Minibinder against Flavobacteriales HPPK: mutation notes

Target: 2-amino-4-hydroxy-6-hydroxymethyldihydropteridine pyrophosphokinase (HPPK), from Flavobacteriales.

Target sequence: MEKELNKVVLSLGSNMGKRRENLTLAYRYVEKYIGKILQSSALYENPSQGFDSKNDFINSCIAIETTYQCREVLNKIHLIEQSMGRKRTTEGYEDRIIDIDIIFYRDQIVDEDGLKVPHPKYHERDFVLIPLKELNFLTDPRERFQASN

Starting binder (73 residues): MDERLRRVIARYPGFDPEVAAINIRFIADESDEELTEETIERLMAEAQRIKEEQGPDDDGAQAFRELIRRLLQ

The two are predicted to dock like this:
Amino acid sequence: MEKELNKVVLSLGSNMGKRRENLTLAYRYVEKYIGKILQSSALYENPSQGFDSKNDFINSCIAIETTYQCREVLNKIHLIEQSMGRKRTTEGYEDRIIDIDIIFYRDQIVDEDGLKVPHPKYHERDFVLIPLKELNFLTDPRERFQASN
Amino acid sequence: MDERLRRVIARYPGFDPEVAAINIRFIADESDEELTEETIERLMAEAQRIKEEQGPDDDGAQAFRELIRRLLQ
Repeated sequence: MEKELNKVVLSLGSNMGKRRENLTLAYRYVEKYIGKILQSSALYENPSQGFDSKNDFINSCIAIETTYQCREVLNKIHLIEQSMGRKRTTEGYEDRIIDIDIIFYRDQIVDEDGLKVPHPKYHERDFVLIPLKELNFLTDPRERFQASN
Repeated sequence: MDERLRRVIARYPGFDPEVAAINIRFIADESDEELTEETIERLMAEAQRIKEEQGPDDDGAQAFRELIRRLLQ
């Protein structure tokens, strides 16, 4: 149990600067500070739904293994985002060089202050669902109840 | 945080300590360098020089991004 590694799925996105390079750099930070990447999806461009095509996202998902608990993974994600240039403002956004979300953490359901896993809106987001389908890794523990009976 | 990282980074008040630590470890690993006090001092001095050359950089992240670009090009 103490020797087992926790399986985690992360979603990554970038809509500023050199978007593909931002994701690749984020992968290197993840491997050094969170855990080994076991699988990665292709990179997907997701056009803006309005007419602002200049700031389209590039998105991917990765499957990793880590010794860290879910809250620790979140804290490390925030440090990676800060190191890559994300600034917290009083309005709380705008510079999204990198955006990393926890989609699944093992088969756990976590609902704590500032931490909800599985991510509460992932099933509504094609930019998560499409790359997620490329990973044969974890499933949503909440859907076992729904799907089996 | 590594004690050597804490000691050296503390001499550079314009940097967020955790930002500096994560980036120093990142650079050392990517360069296959041992994380010695000498390496930490060299990287912090270079980051500081870049920070002084560039505009506002509240936590030093911009300086480290530029340093990474120069070292890993």

The structures and binding effects described here are plausible, but all of them were computed and none was measured.

Candidate 1: I22M/D59E. Position 22 is in the binder's helix 2 and position 59 in a loop. As far as binding the target goes, the pair was predicted to be beneficial, by a plain margin, and became the current lead. I22 had packed against the target's Y29, Y33 and L79, with its backbone hydrogen-bonded to Y33. M22 kept all of that and also reached the target's I80 and S83. D59 had only grazed the target's Q82 and K87, whereas E59 packed against Q82 and hydrogen-bonded to it. The binder's E30 lost its contacts with the target's K32. Longer side chains at both positions probably helped, but the two effects cannot be separated.

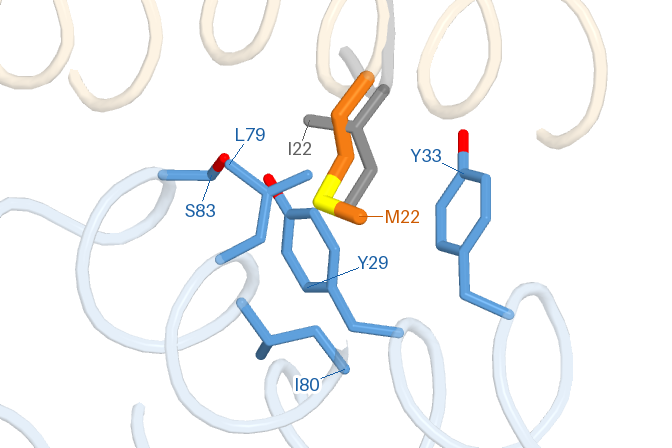
Close-up of I22M, with the old side chain in gray, the new one in orange and the target's Y29, Y33, L79, I80 and S83 in blue. These views use one predicted model apiece and draw its polar contacts as dashes; some don't hold up in repeat predictions, and the text doesn't count them.

Candidate 2: V19I/R25K/D29Y. All three positions are in helix 2. Introducing them into the binder sharply decreased its predicted affinity for the target, so the current lead stayed. In the lead, V19 packed on the target's Q82 and S83, R25 lightly touched Y33, and D29 formed a salt bridge with K32. The model found no dependable placement for the new binder, so there were no new contacts to read. Tyrosine cannot replace aspartate's negative charge beside K32, which may have contributed, but the loss belongs to the trio.

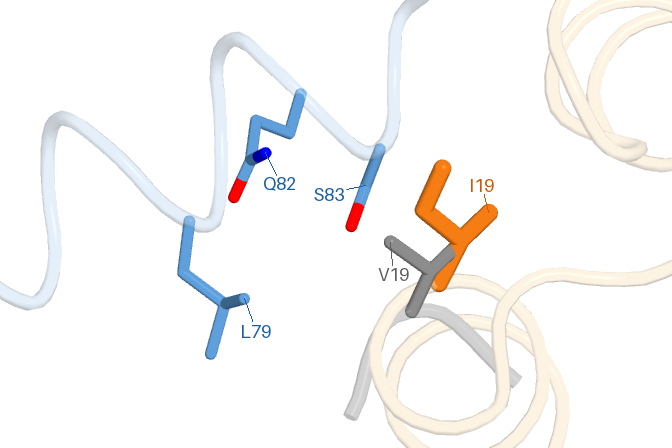
Close-up of V19I, with the target's L79, Q82 and S83.

Candidate 3: E30A. This mutation, also in helix 2, was predicted to render the binder far less sticky toward the target, and it was not carried forward. E30 made only slight contact with the target's R28 in the current lead, and the variant had no reliable predicted pose. Alanine removes a negative charge near a positive one, a likely part of the reason, although so light a contact does not account for so large a drop.

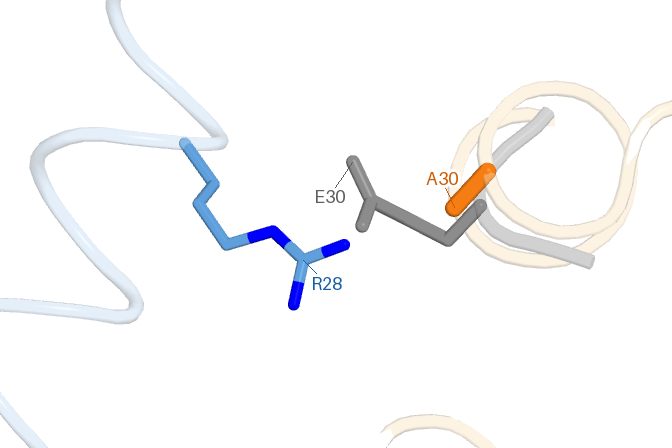
Close-up of E30A, with the target's R28.

Candidate 4: D29A. As a result of this single helix 2 mutation, predicted affinity decreased greatly, and the current lead was kept. D29 had packed against the target's K32 and formed a salt bridge with it. Alanine has no charge to offer that lysine, and the binder could no longer be placed with confidence. Losing the charge pair is the likeliest reason, and here no other mutation clouds the reading.

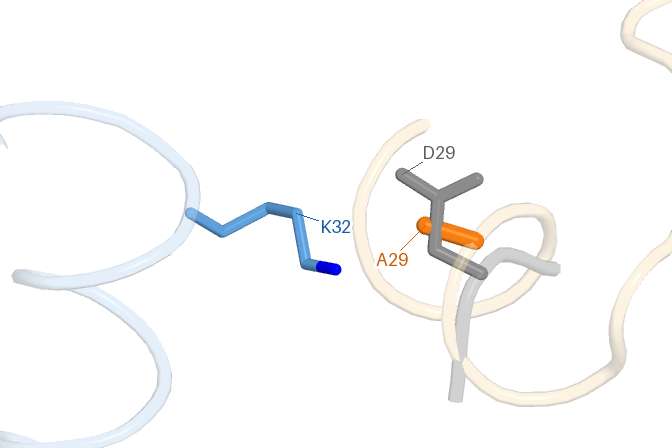
Close-up of D29A, with the target's K32.

Candidate 5: F26I. The short version for this helix 2 mutation: likely much worse binding, by prediction, so the lead did not change. F26 had packed on the target's L25, R28, Y29 and Y33, with its backbone hydrogen-bonded to Y33. I26 still met Y29 and Y33 and gained K32, but it lost L25, R28 and the backbone hydrogen bond. The neighboring D29 also stopped packing on K32. Isoleucine is smaller than phenylalanine and has no aromatic ring, so it probably filled this part of the surface less well.

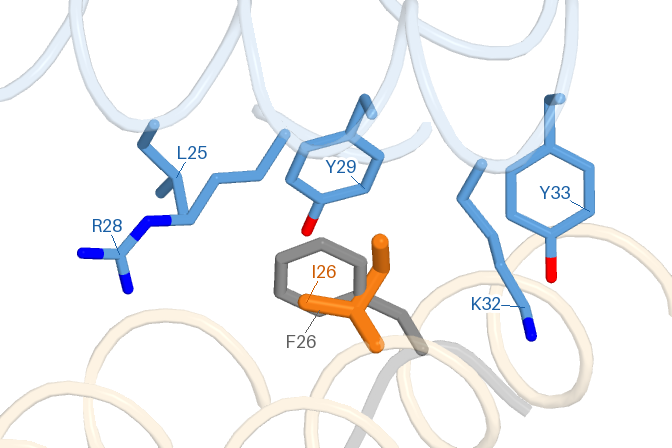
Close-up of F26I, with the target's L25, R28, Y29, K32 and Y33.

Candidate 6: R69E. Position 69 is in helix 4. With this mutation, the binder was predicted to bind the target more avidly, by a plain margin, and E69 was carried into the new current lead. Neither the arginine nor the glutamate made steady contact with the target, so the contacts do not explain the gain. The swap from positive to negative charge might act at longer range, but that is only a guess.

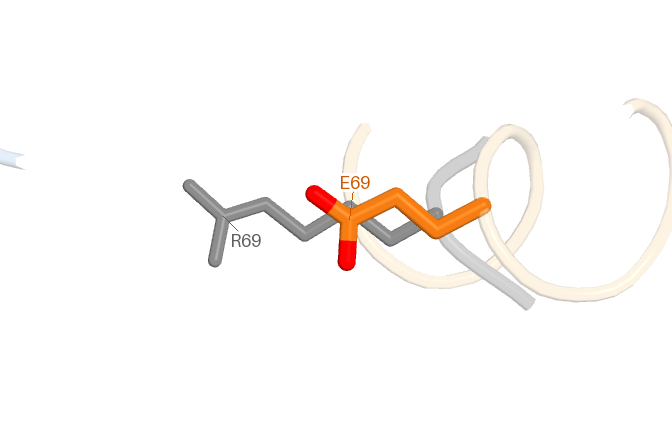
Close-up of R69E, where no target residue is close enough to be drawn.

Candidate 7: E18I/A61Y. One mutation is in helix 2 and the other in helix 4. As far as binding the target goes, the pair was predicted to be strongly detrimental, and the lead stood. E18 had packed on the target's L79, and A61 on its S83. No trustworthy pose emerged for the variant. Tyrosine is much larger than alanine and may have been too bulky beside S83, but the isoleucine could equally be to blame.

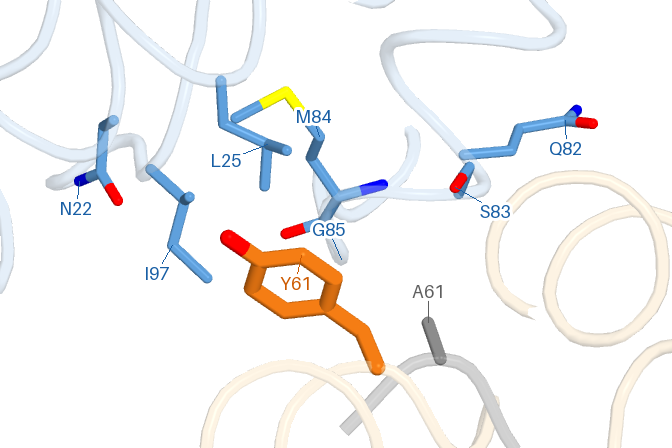
Close-up of A61Y, with the target's N22, L25, Q82, S83, M84, G85 and I97.

Candidate 8: M22F. Introducing this mutation into the binder greatly decreased its predicted affinity for the target, and M22 was retained. F22 still packed on the target's Y29, Y33, L79 and I80, but it lost S83 and the backbone hydrogen bond to Y33. Elsewhere on the binder, E59 no longer packed on Q82, nor A61 on S83. Phenylalanine's rigid ring probably adapted to this spot less well than methionine's flexible chain.

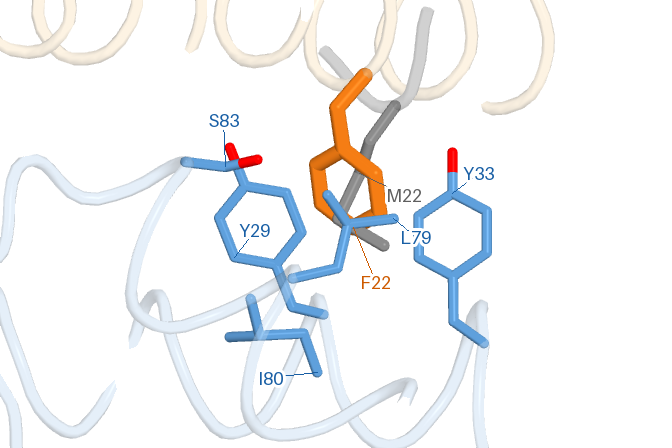
Close-up of M22F, with the target's Y29, Y33, L79, I80 and S83.

Candidate 9: N23H/D29L/R65Q. The first two are in helix 2, the third in helix 4. Together they were predicted to render the binder far less sticky toward the target, and none was kept. N23 had hydrogen-bonded to the target's Y29 and to the backbone of S83, D29 had paired with K32, and R65 had hydrogen-bonded to N22 and packed on L25. The variant's pose was too uncertain to show what replaced these contacts. Leucine, like the alanine of candidate 4, leaves K32 without its charge partner, which is a probable part of the loss.

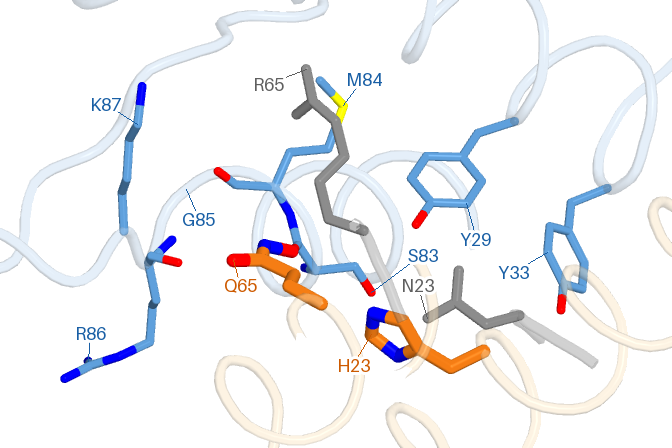
Close-up of R65Q and N23H, with the target's Y29, Y33, S83, M84, G85, R86 and K87.

Candidate 10: D29E/A61S/R65D. As a result of these mutations, predicted affinity decreased by a wide margin, and the lead was unchanged. The positions had met the target's K32, S83, and N22 with L25, respectively. No confident placement was available for the variant. D29E preserves the negative charge, while R65D replaces a long positive side chain with a short negative one. That reversal may have mattered, but nothing here isolates it.

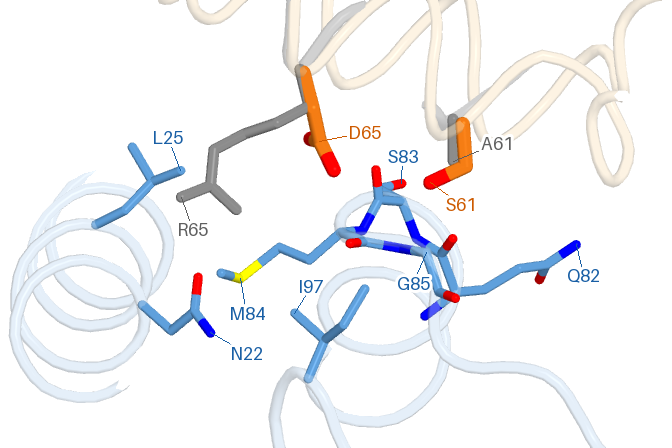
Close-up of R65D and A61S, the variant laid onto the earlier design's pose, with the target's N22, L25, Q82, S83, M84, G85 and I97.

Candidate 11: D16R/V19L/E30A. D16 is in a loop, the other two positions in helix 2. The short version for this trio: likely much worse binding, as modelled, and the lead was kept. D16 had brushed the target's Q82, V19 had packed on Q82 and S83, and E30 now held a salt bridge with R28. The new interface could not be resolved. E30A had already fared badly alone, so losing that charge probably contributed here too, while the other two remain unjudged.

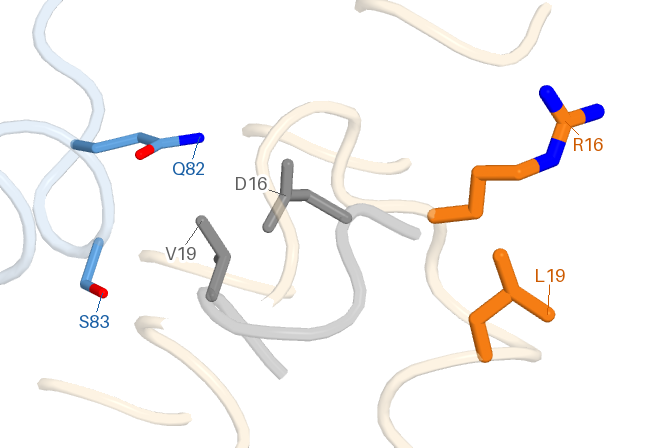
Close-up of V19L and D16R, the variant laid onto the earlier design's pose, with the target's Q82 and S83.

Candidate 12: M22F/R25M. With these helix 2 mutations, the binder was predicted to bind the target far less avidly, and the lead held its place. M22 had its broad set of contacts and its backbone hydrogen bond to the target's Y33, while R25 only skimmed Y33. The variant gave no dependable pose. F22 had also done poorly alone, so it is the likelier source of the loss, though R25M was never tested by itself.

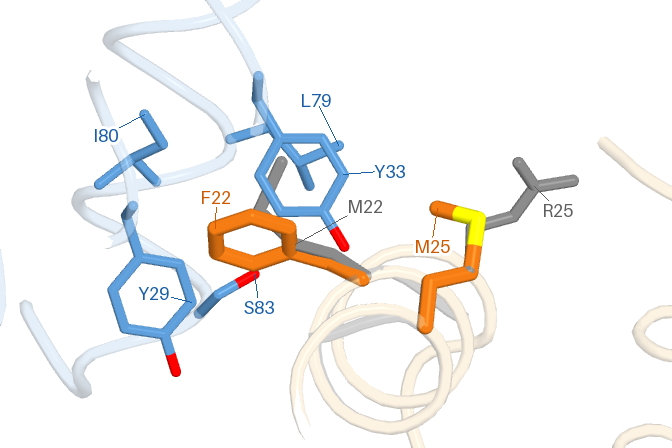
Close-up of M22F and R25M, the variant laid onto the earlier design's pose, with the target's Y29, Y33, L79, I80 and S83.

Candidate 13: M22H/R25A. As far as binding the target goes, this pair was predicted to be roughly neutral, so the lead stayed as it was. H22 kept every target contact of M22, including the backbone hydrogen bond to Y33, and added a hydrogen bond to S83. A25 lightly touched K32 and Y33, and the binder's F26 gained contact with K32. Against that, E18 lost L79 and A61 lost S83. These gains and losses may have offset each other.

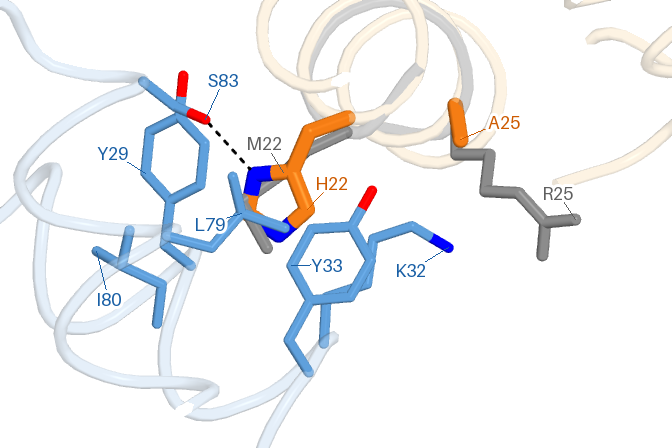
Close-up of M22H and R25A, with the target's Y29, K32, Y33, L79, I80 and S83.

Candidate 14: A10E/R25E/Q54R. These positions are in helices 1, 2 and 3. Introducing the three mutations into the binder increased its predicted affinity for the target, by a plain margin, and all three entered the new current lead. Positions 10 and 54 made no steady target contact before or after. R25 had lightly touched the target's Y33, and E25 lightly touched both Y33 and K32. A negative side chain suits a lysine neighbor better than a positive one, which may explain some of the gain, but the three were never separated.

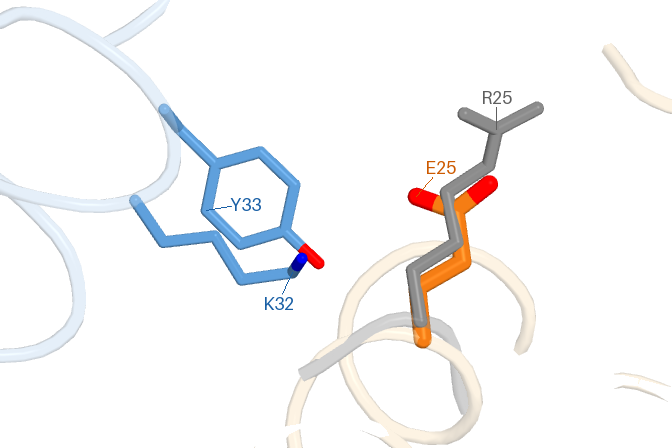
Close-up of R25E, with the target's K32 and Y33.

Candidate 15: D58N. This loop mutation was predicted to render the binder no more or less sticky toward the target, to within a small difference, and D58 was retained. Neither side chain made steady contact with the target. Removing a charge here probably mattered little because the position sits away from the interface.

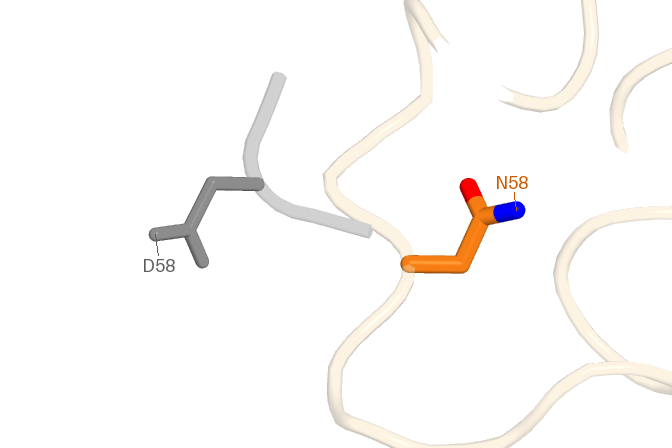
Close-up of D58N, the old binder laid onto the new pose, where no target residue is close enough to be drawn.

Candidate 16: M22N/E25R. As a result of this helix 2 pair, predicted affinity decreased greatly, and the lead was not replaced. N22 kept its backbone hydrogen bond to the target's Y33 and its packing on Y33 and L79, but lost Y29, I80 and S83. R25 touched only Y33, without E25's light contact with K32. Asparagine is shorter and more polar than methionine, so it probably covered this largely greasy patch poorly. Earlier leads had carried R25, which makes it the less likely main cause.

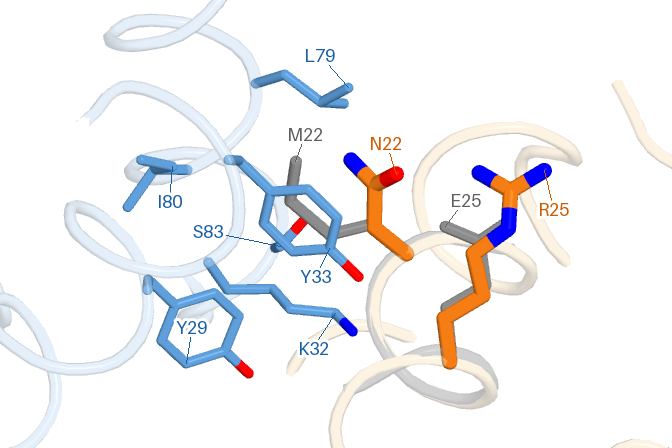
Close-up of M22N and E25R, with the target's Y29, K32, Y33, L79, I80 and S83.

The best design overall was candidate 14, which carries I22M, D59E, R69E, A10E, R25E and Q54R. It was predicted to bind far better than the starting binder.

Final binder: MDERLRRVIERYPGFDPEVAAMNIEFIADESDEELTEETIERLMAEAQRIKEERGPDDEGAQAFRELIERLLQ

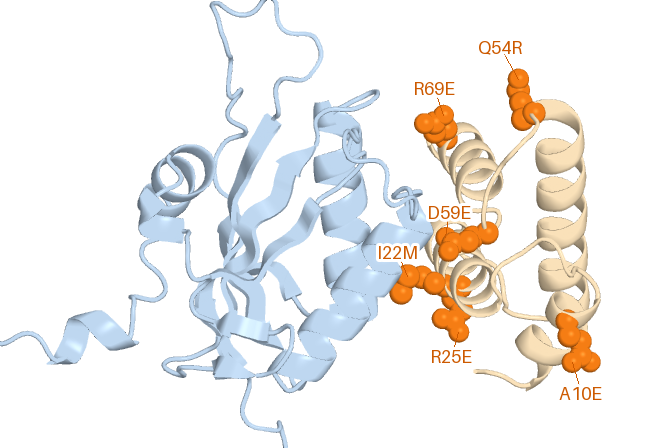
The whole final complex, with the target in pale blue, the binder in pale orange and the side chains that differ from the start shown as orange spheres.

What this target wants from a binder

The predictions favor a helix that sets greasy side chains against the target's Y29, Y33, L79 and I80, and acids beside its basic residues. At binder position 22, the side chain should reach S83 while the backbone keeps its bond to Y33. Methionine did both, and histidine did too in a roughly neutral pair. Phenylalanine and asparagine each lost part of that contact set and are best avoided. Position 26 favors phenylalanine over isoleucine, the only alternative tried.

Position 29 favors aspartate opposite K32. Alanine failed there alone, while tyrosine, leucine and even glutamate failed only in company, so glutamate remains open. Position 30 favors glutamate near R28, since alanine fared badly both alone and in a group. Glutamate at 25, near K32, and at 59, by Q82 and R88, belongs to the best design, but each arrived with other mutations.

E18, V19, N23, A61 and R65 also line the interface. Every change tried at them came in a losing group, so keeping them is the cautious choice rather than a proven need. Away from the contacts, R69E was predicted to help and D58N to change little, so distant positions are worth testing even when the contacts offer no explanation.